Ranking minibinder variants against YhbE

The target is the uncharacterized protein YhbE from Bacillus subtilis.

Target sequence: MDVVEKLVINGSGSSKGGTFQSVEINGSGTVAGDVECDTFSFNGNGKADGSVKAKAVTISGSGKIHGDVEAESIRMNGTGFIQGEVSAKQLKIAGSSTFGGTVKADGIDISGKAVMEADCETETFQSEGKCKISGLLNADQVIIKLSAGESYAREIGCRHLQVTCRKGMLTLLRLMPQPVLTAELIEGDVIELTNTKAKTVRGNKVIIGPDCQIETVEYSGDYTCDPSASVETSTKL

Starting binder: GNPKRVEIYKRKLSRVNRRLSRRQERLAGLRAEGAPEAHIREEEAEVRKMEAEAREAVAQIEEAMA

In silico complex, binder last:
């Protein structure tokens, strides 16, 4: 089925949903209804009222999608909002984006700021920016490279988690906020932390590195704790 | 048995099954649309890896219950 129709909205007009080769919203226009296409682009401040199914979705302005999004790739380069659920192979977040529903992907890369108001499920989760996940981060591999400021997830469940921190000169001189990851529960097979504040860390191999503040560590295999870290209790399971 | 380990491995199984379900649905979709065989085989391989992880969690639950 070869669809060759293109939808382009350059002003503040409105268009019905449907099936297109591509959709491009360059102004503050609205697409009312569900959209299926190969490429979907927001370059302005428009909105899509329904769901979007595409091969590629790019939000470079401050566009809003109120429905669900299903795509092979999603790039959030601006200050976008997706209210529905997200399903993608690859999600890359370079801007400051908010996700109202559960985010499901094969891979997630955050270099900007991501706010996920529900759960996040992926095989790989990699962040060099900031994230706030109100629910569960469920992943196979989680790599968080902290910068200045805070990241948060209520719960992290994974096979492998590595949290590292690279402090610049301004942070070492205490001219910038200290980076921190905050969570209530971190649970996995292999957990390696730095600069993390959590109530419970639970795993088979638990490595508590510098600048951590943990109330409870529960481990079934190996446990090591940096002398500079604060762990109130530890229990072998 | 070890009830805390049972709880931990049940949560692990639940997390793996949620991710596996998504991949299984995608695989079913690829087959229904007649996707290229290479894409189907790649997805089948990922599903098999997750199925093995789920079986590992089941075995860990059984060991912890003993």
């Amino acid at each position: 089925m070869d669809v060759v129709e293109k939808l382009v909205i350059n002003g503040s007009g409105s268009s019905k949903g449907g099936t297109f080769q591509s959709v491009e919203i360059n102004g503050s226009g609205t697409v009312a209804g569900d959209v299926e296409c190969d490429t979907f682009s927001f370059n302005g401040n428009g909105k899509a009222d329904g769901s979007v199914k595409a091969k590629a979705v790019t939000i470079s302005g401050s566009g809003k999608i109120h429905g669900d999004v299903e795509a092979e790739s999603i790039r959030m380069n601006g200050t976008g909002f997706i209210q529905g659920e997200v399903s993608a192979k690859q999600l890359k977040i370079a801007g400051s984006s908010t996700f109202g529903g559960t985010v499901k992907a094969d891979g997630i890369d955050i270099s900007g700021k991501a706010v996920m108001e529900a759960d996040c499920e992926t095989e790989t989760f990699q962040s060099e920016g900031k994230c706030k996940i109100s629910g569960l981060l469920n992943a196979d591999q989680v790599i968080i490279k902290l910068s200045a400021g805070e990241s948060y997830a209520r719960e992290i469940g994974c096979r492998h988690l590595q949290v590292t921190c690279r402090k610049g000169m301004l942070t070492l001189l205490r001219l910038m906020p200290q980076p921190v990851l905050t969570a209530e529960l971190i649970e996995g097979d292999v957990i390696e932390l730095t600069n993390t504040k959590a109530k419970t860390v639970r795993g088979n191999k638990v490595i508590i590195g510098p600048d951590c503040q943990i109330e409870t560590v529960e481990y079934s295999g190996d446990y090591t704790c940096d002398p500079s870290a604060s762990v109130e209790t530890s229990t072998k399971l | 048995g070890n009830p805390k380990r049972v709880e931990i491995y049940k949560r692990k199984l639940s997390r793996v099954n949620r991710r596996l379900s998504r991949r299984q649905e995608r695989l079913a979709g690829l087959r229904a649309e007649g996707a290229p065989e290479a894409h189907i085989r790649e997805e089948e391989a990922e599903v098999r890896k997750m199925e093995a992880e789920a079986r590992e969690a089941v075995a860990q639950i059984e060991e912890a219950m003993a």

All structures and binding outcomes here are computed predictions, and none has been checked by experiment.

What does H39K, in the binder's second helix, do? By the model, it makes binding far less likely. Neither side chain holds a steady contact, so nothing local explains this, though elsewhere binder Lys12 loses its salt bridge to target Asp189. The starting design remains the parent, the best design so far.

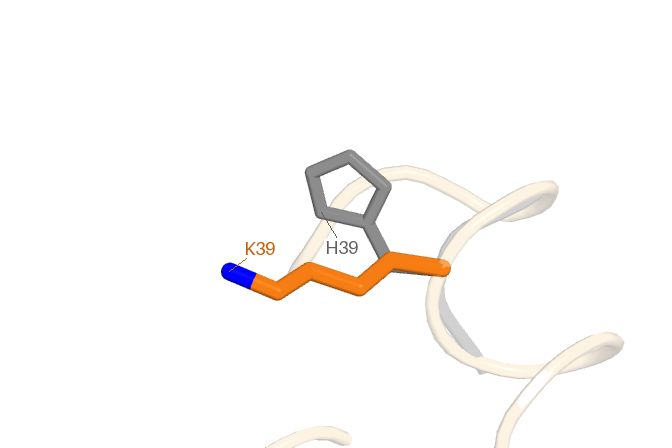
H39K, with no target residue near enough to draw; close-ups show old side chains in gray, new ones in orange and target residues in blue. Dashes in these pictures mark polar contacts in a single prediction; the discussion ignores those that don't recur across predictions.

How do the first-helix edits I8E and R18Y fare? The variant is far less likely to bind by the model, which cannot place it reliably. In the parent, Ile8 rests against target Arg202, and Arg18 forms salt bridges with target Asp119 and Glu121. Tyrosine lacks that positive charge, but either edit could be responsible.

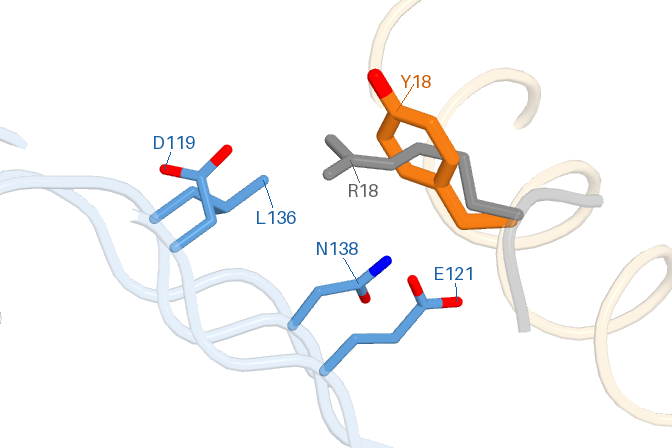
R18Y with target Asp119, Glu121, Leu136 and Asn138.

What about I8D with R23H, also in the first helix? Predicted binding becomes less likely. Binder Asp8 pairs with target Arg202, while position 23 trades a salt bridge to target Asp106 for contacts with target Glu123 and Asp140. The binder shifts and its Lys4 leaves target Glu218, so the rearrangement may outweigh the new charge pair.

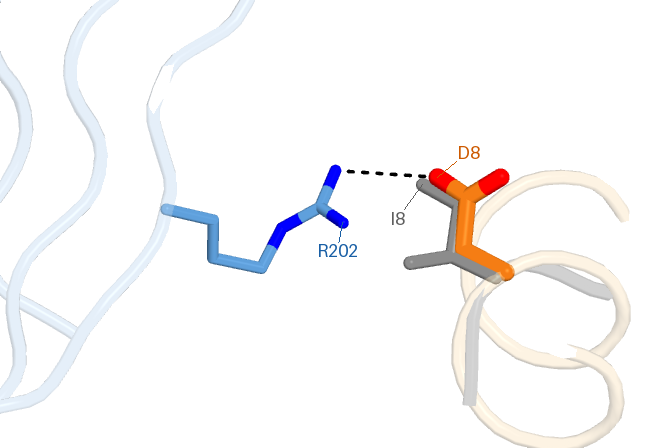
I8D beside target Arg202.

What happens with R19L and R22W, midway along the first helix? The model finds binding far less likely. Binder Arg19 forms a salt bridge with target Glu123 and a hydrogen bond with target Asn138, whereas leucine merely lies against target Glu121 and Thr122. Binder Trp22 still covers target Lys104 and Ala105 but gives up the bridge to Asp106. The two effects cannot be separated here.

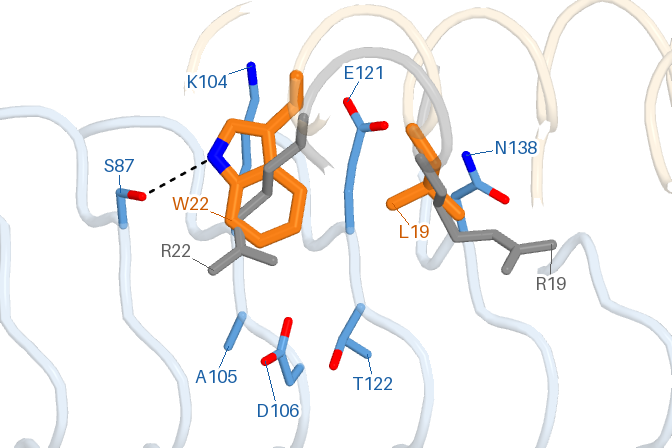
R19L and R22W among target Ser87, Lys104, Ala105, Glu121 and Thr122.

Where do K12Y, R18H and the second-helix edit E53W lead? They give a design less likely to bind, by the model. The old side chains form salt bridges to the target: position 12 to Asp189, 18 to Asp119 and Glu121, and 53 to Arg159. The new ones offer packing around target Arg159 and a hydrogen bond to target Glu121, apparently a poor exchange.

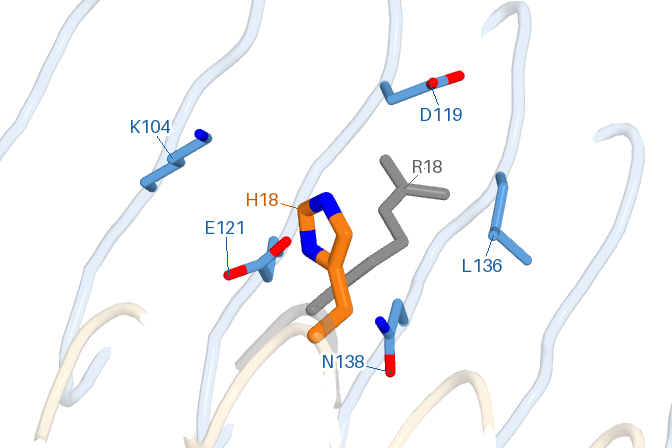
R18H near target Asp119, Glu121 and Asn138.

How does the first helix take I8N, R18H and R23V? Binding is far less likely in the model, and no dependable pose emerges. The edits remove a hydrophobic contact with target Arg202 and the positive charges facing target Asp119, Glu121 and Asp106, any of which may matter.

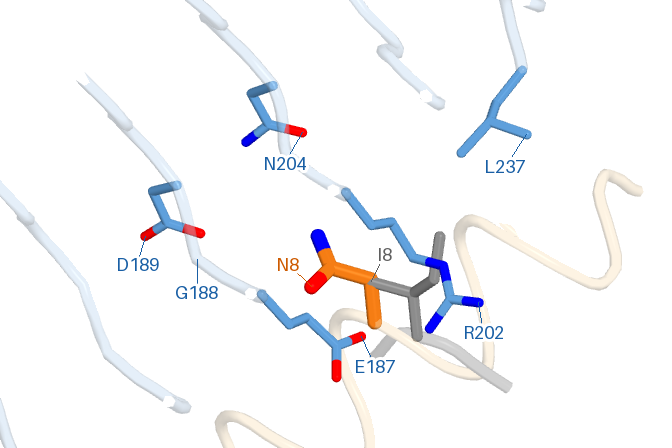
I8N with target Glu187, Asp189, Arg202 and Leu237.

What if R19L is paired with R5L, near the binder's N-terminus? The model rates the pair less likely to bind. Binder Leu5 still touches target Leu237, without arginine's hydrogen bond to its backbone. Binder Leu19 again forfeits the polar bonds to target Glu123 and Asn138, plausibly the greater cost.

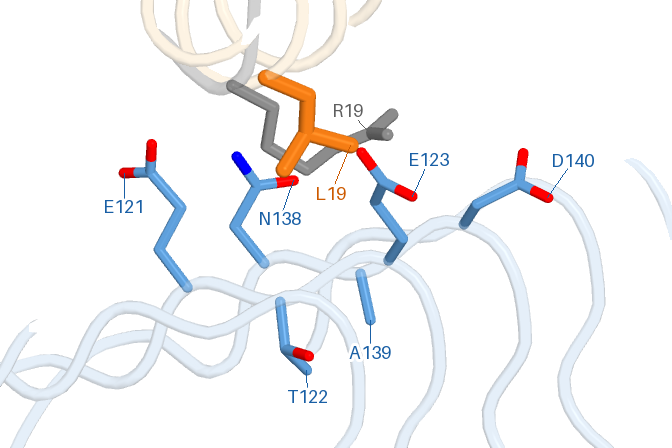
R19L facing target Glu121, Thr122, Glu123 and Asn138.

What does R19K do alone? It leaves the design less likely to bind, by the model. Lysine bridges to target Glu123 and Asp140 but loses the hydrogen bond to Asn138 and the packing against Ala139. Charge alone therefore seems insufficient, and arginine's flat, hydrogen-bonding guanidinium group probably fits this site better.

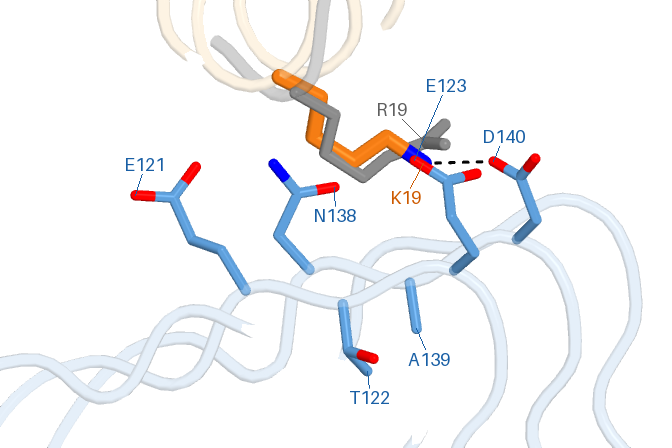
R19K with target Glu123, Asn138, Ala139 and Asp140.

And R19W? Modelled binding becomes far less likely. Tryptophan hydrogen-bonds to target Asn138 and reaches target Cys158 and Arg159, but the salt bridge to Glu123 goes and the binder moves. A bulky neutral ring appears ill suited to this acidic spot.

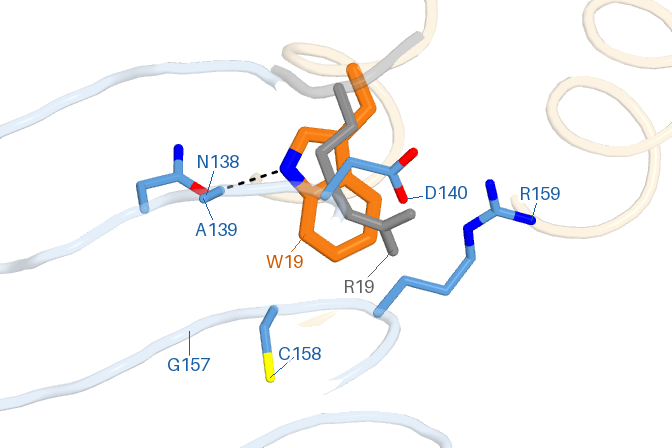
R19W against target Asn138, Asp140, Cys158 and Arg159.

What follows from R5T, R11H and R23D along the first helix? The model judges binding far less likely and settles on no clear placement. The parent's Arg11 and Arg23 pair with target Glu187 and Asp106, and its Arg5 bonds to the backbone of target Leu237. Removing these arginines while adding an acid probably erodes attraction to the acidic surface.

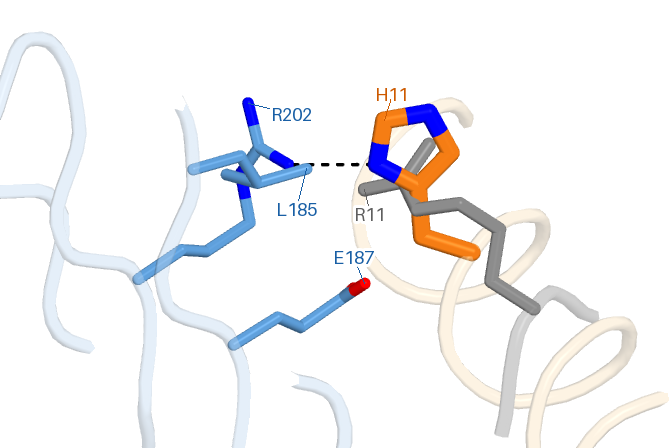
R11H near target Leu185, Glu187 and Arg202.

How does R22F do alongside H39K? This design is more likely to bind, by the model, and becomes the parent. Binder Phe22 gives up the bridge to target Asp106 and lies across target Ser87, Lys104 and Ala105, while binder Lys39 now pairs with target Glu72. Since H39K alone is harmful, phenylalanine seems to make the difference, perhaps by covering the nonpolar parts of that patch, though the edits may cooperate.

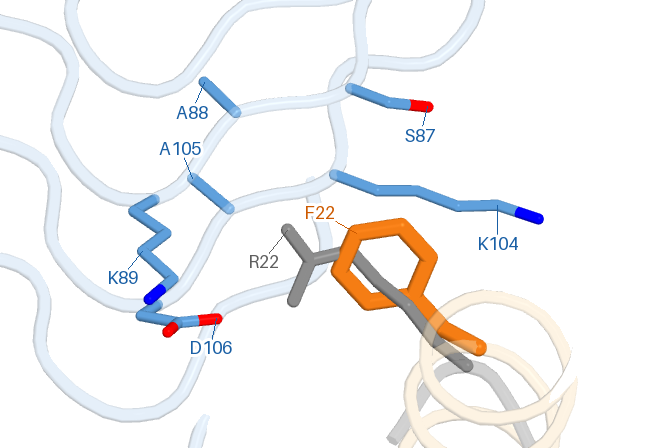
R22F over target Ser87, Lys104, Ala105 and Asp106.

What about R19I with E33R, at the end of the first helix? The variant is predicted to be far less likely to bind, and its pose is uncertain. Isoleucine cannot reproduce binder Arg19's polar bonds, and E33R reverses a charge that pairs with target Lys53 in this parent.

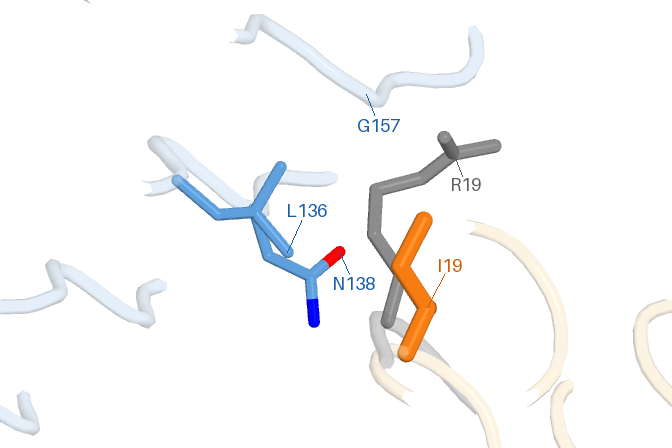
R19I with target Leu136, Asn138 and Gly157.

What comes of R5L plus the second-helix edits E46K and E53Q? By the model, binding is slightly more likely, and all three carry forward. Binder Lys46 reaches target Asp106, where glutamate had no lasting contact. Binder Gln53 hydrogen-bonds to target Asp140, replacing an acid that sat near target Glu123 and Asp140. Binder Leu5 stays against target Leu237. Better charge matching is a plausible reason, but no edit is isolated.

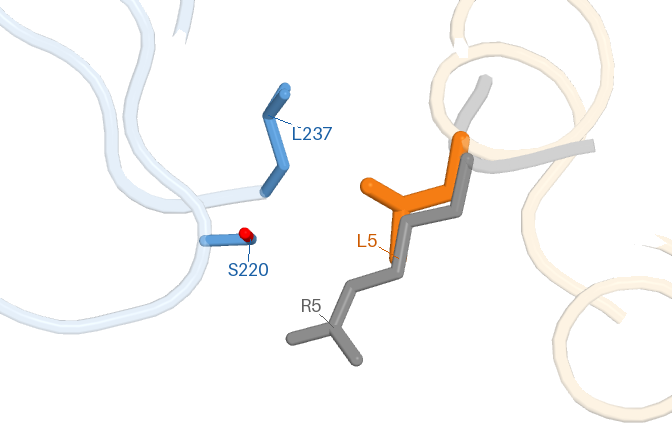
R5L beside target Ser220 and Leu237.

Does R18K change anything? The design is about as likely to bind in the model, so the parent stays. Lysine only grazes target Glu121 and Asn138, and arginine's salt bridges to Asp119 and Glu121 vanish. Those bridges seem dispensable here, at least while a positive charge remains.

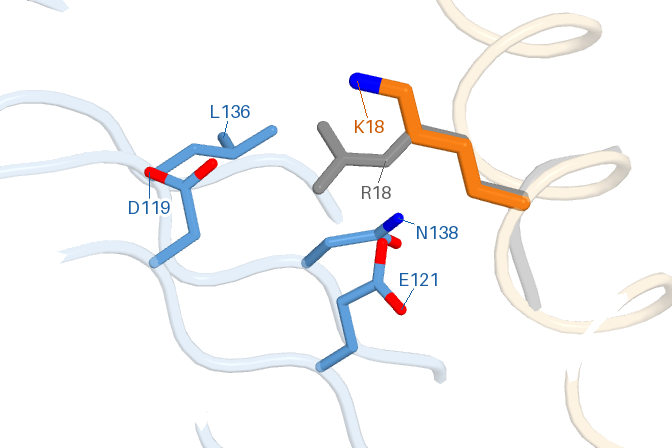
R18K near target Asp119, Glu121 and Asn138.

How do R11Y, F22E and the second-helix edit M50H compare? Together they make predicted binding less likely. Binder Tyr11 swaps a bridge to target Glu187 for a hydrogen bond to target Glu155, and binder His50 hydrogen-bonds to target Glu123. Binder Glu22 pairs with target Lys104 but sits near target Glu121, where repulsion may offset the gain.

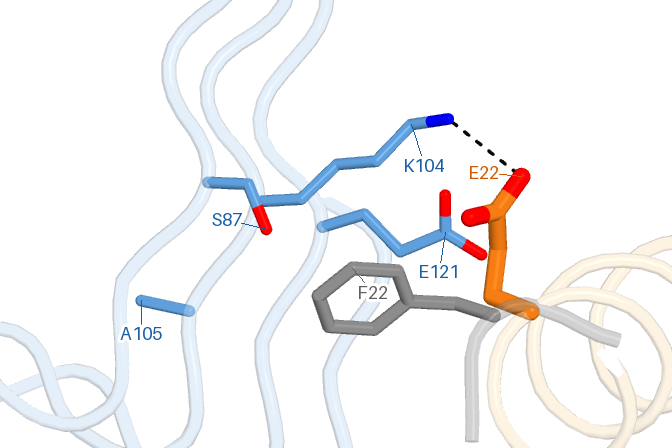
F22E with target Ser87, Lys104, Ala105 and Glu121.

What is the effect of P3I, R19L and M50K? The modelled chance of binding is about the same, and none is kept. Binder position 3 has no stable contact either way. Binder Leu19 loses arginine's polar bonds but touches target Glu121 and Asn138, while binder Lys50 bridges to target Asp140. That new charge may make up for the missing arginine.

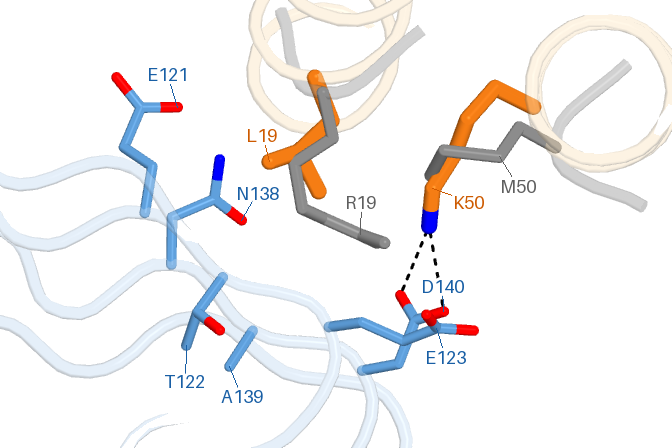
R19L and M50K around target Glu121, Glu123, Asn138 and Asp140.

What does R23H do by itself? It makes the design slightly more likely to bind, by the model, and joins the parent. Arginine's salt bridges to target Asp106 and Glu123 give way to faint contact, while binder Arg26 settles against target Lys89. The contacts do not clearly explain the gain, although binder Arg26 and Lys46 still pair with target Asp106.

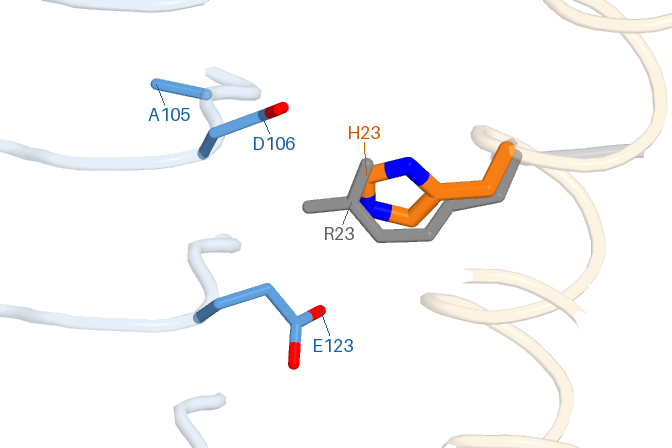
R23H near target Ala105, Asp106 and Glu123.

Where do R19Y, F22N and the second-helix edit E56W leave the design? It is far less likely to bind, according to the model. Binder Tyr19 hydrogen-bonds to the target backbone, Asn22 bonds to target Lys104 and Glu121, and Trp56 removes an acid near target Asp189 without finding a partner. These changes apparently cannot replace arginine's charge and phenylalanine's packing.

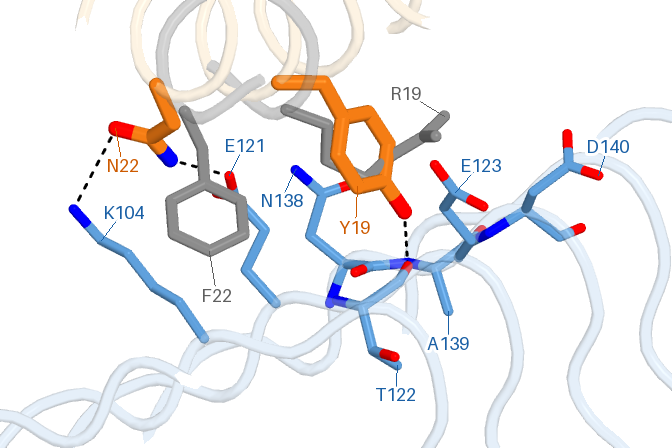
R19Y and F22N among target Lys104, Glu121, Thr122 and Asn138.

How does Q53H fare? The predicted likelihood of binding hardly moves, and glutamine stays. Histidine keeps the contact with target Arg159 and drops the hydrogen bond to target Asp140, which suggests that this bond is not essential.

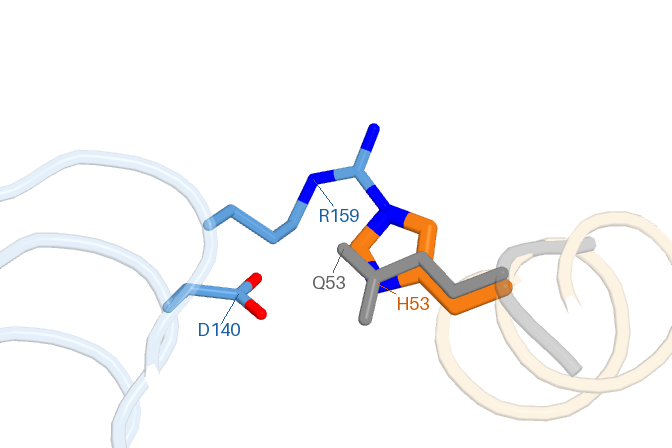
Q53H beside target Asp140 and Arg159.

The best design overall carries R5L, R22F, R23H, H39K, E46K and E53Q. By the model, it is far more likely to bind than the start, and its interface is predicted with confidence.

Final binder: GNPKLVEIYKRKLSRVNRRLSFHQERLAGLRAEGAPEAKIREEEAKVRKMEAQAREAVAQIEEAMA

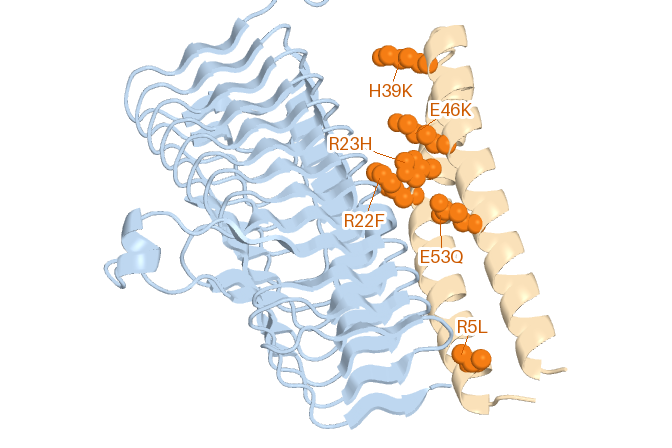
The final complex, with the target in pale blue, the binder in pale orange and side chains that differ from the start as orange spheres.

The predictions favor a positively charged first helix laid along YhbE's acidic surface. The clearest preference is arginine at binder position 19, engaging target Glu123 and Asn138; its loss is tolerated only in a variant that also adds Lys50. Binder Lys4, Arg11, Lys12 and Arg15 pair with target Glu218, Glu187 and Asp189, though none is tested alone. Position 18 accepts arginine or lysine, and position 23 does slightly better with histidine in the final setting.

Among these charges, the favored binder has hydrophobic side chains: Phe22 over target Ser87, Lys104 and Ala105, and Ile8 against target Arg202. Its second helix offers Lys39 and Lys46 to target Glu72 and Asp106, and a neutral polar residue at 53 near target Asp140. These preferences rest mostly on combined edits. The predictions argue against aromatic residues at binder position 19, polar replacements for Ile8 or Phe22, removing several positive charges at once, and making H39K without R22F.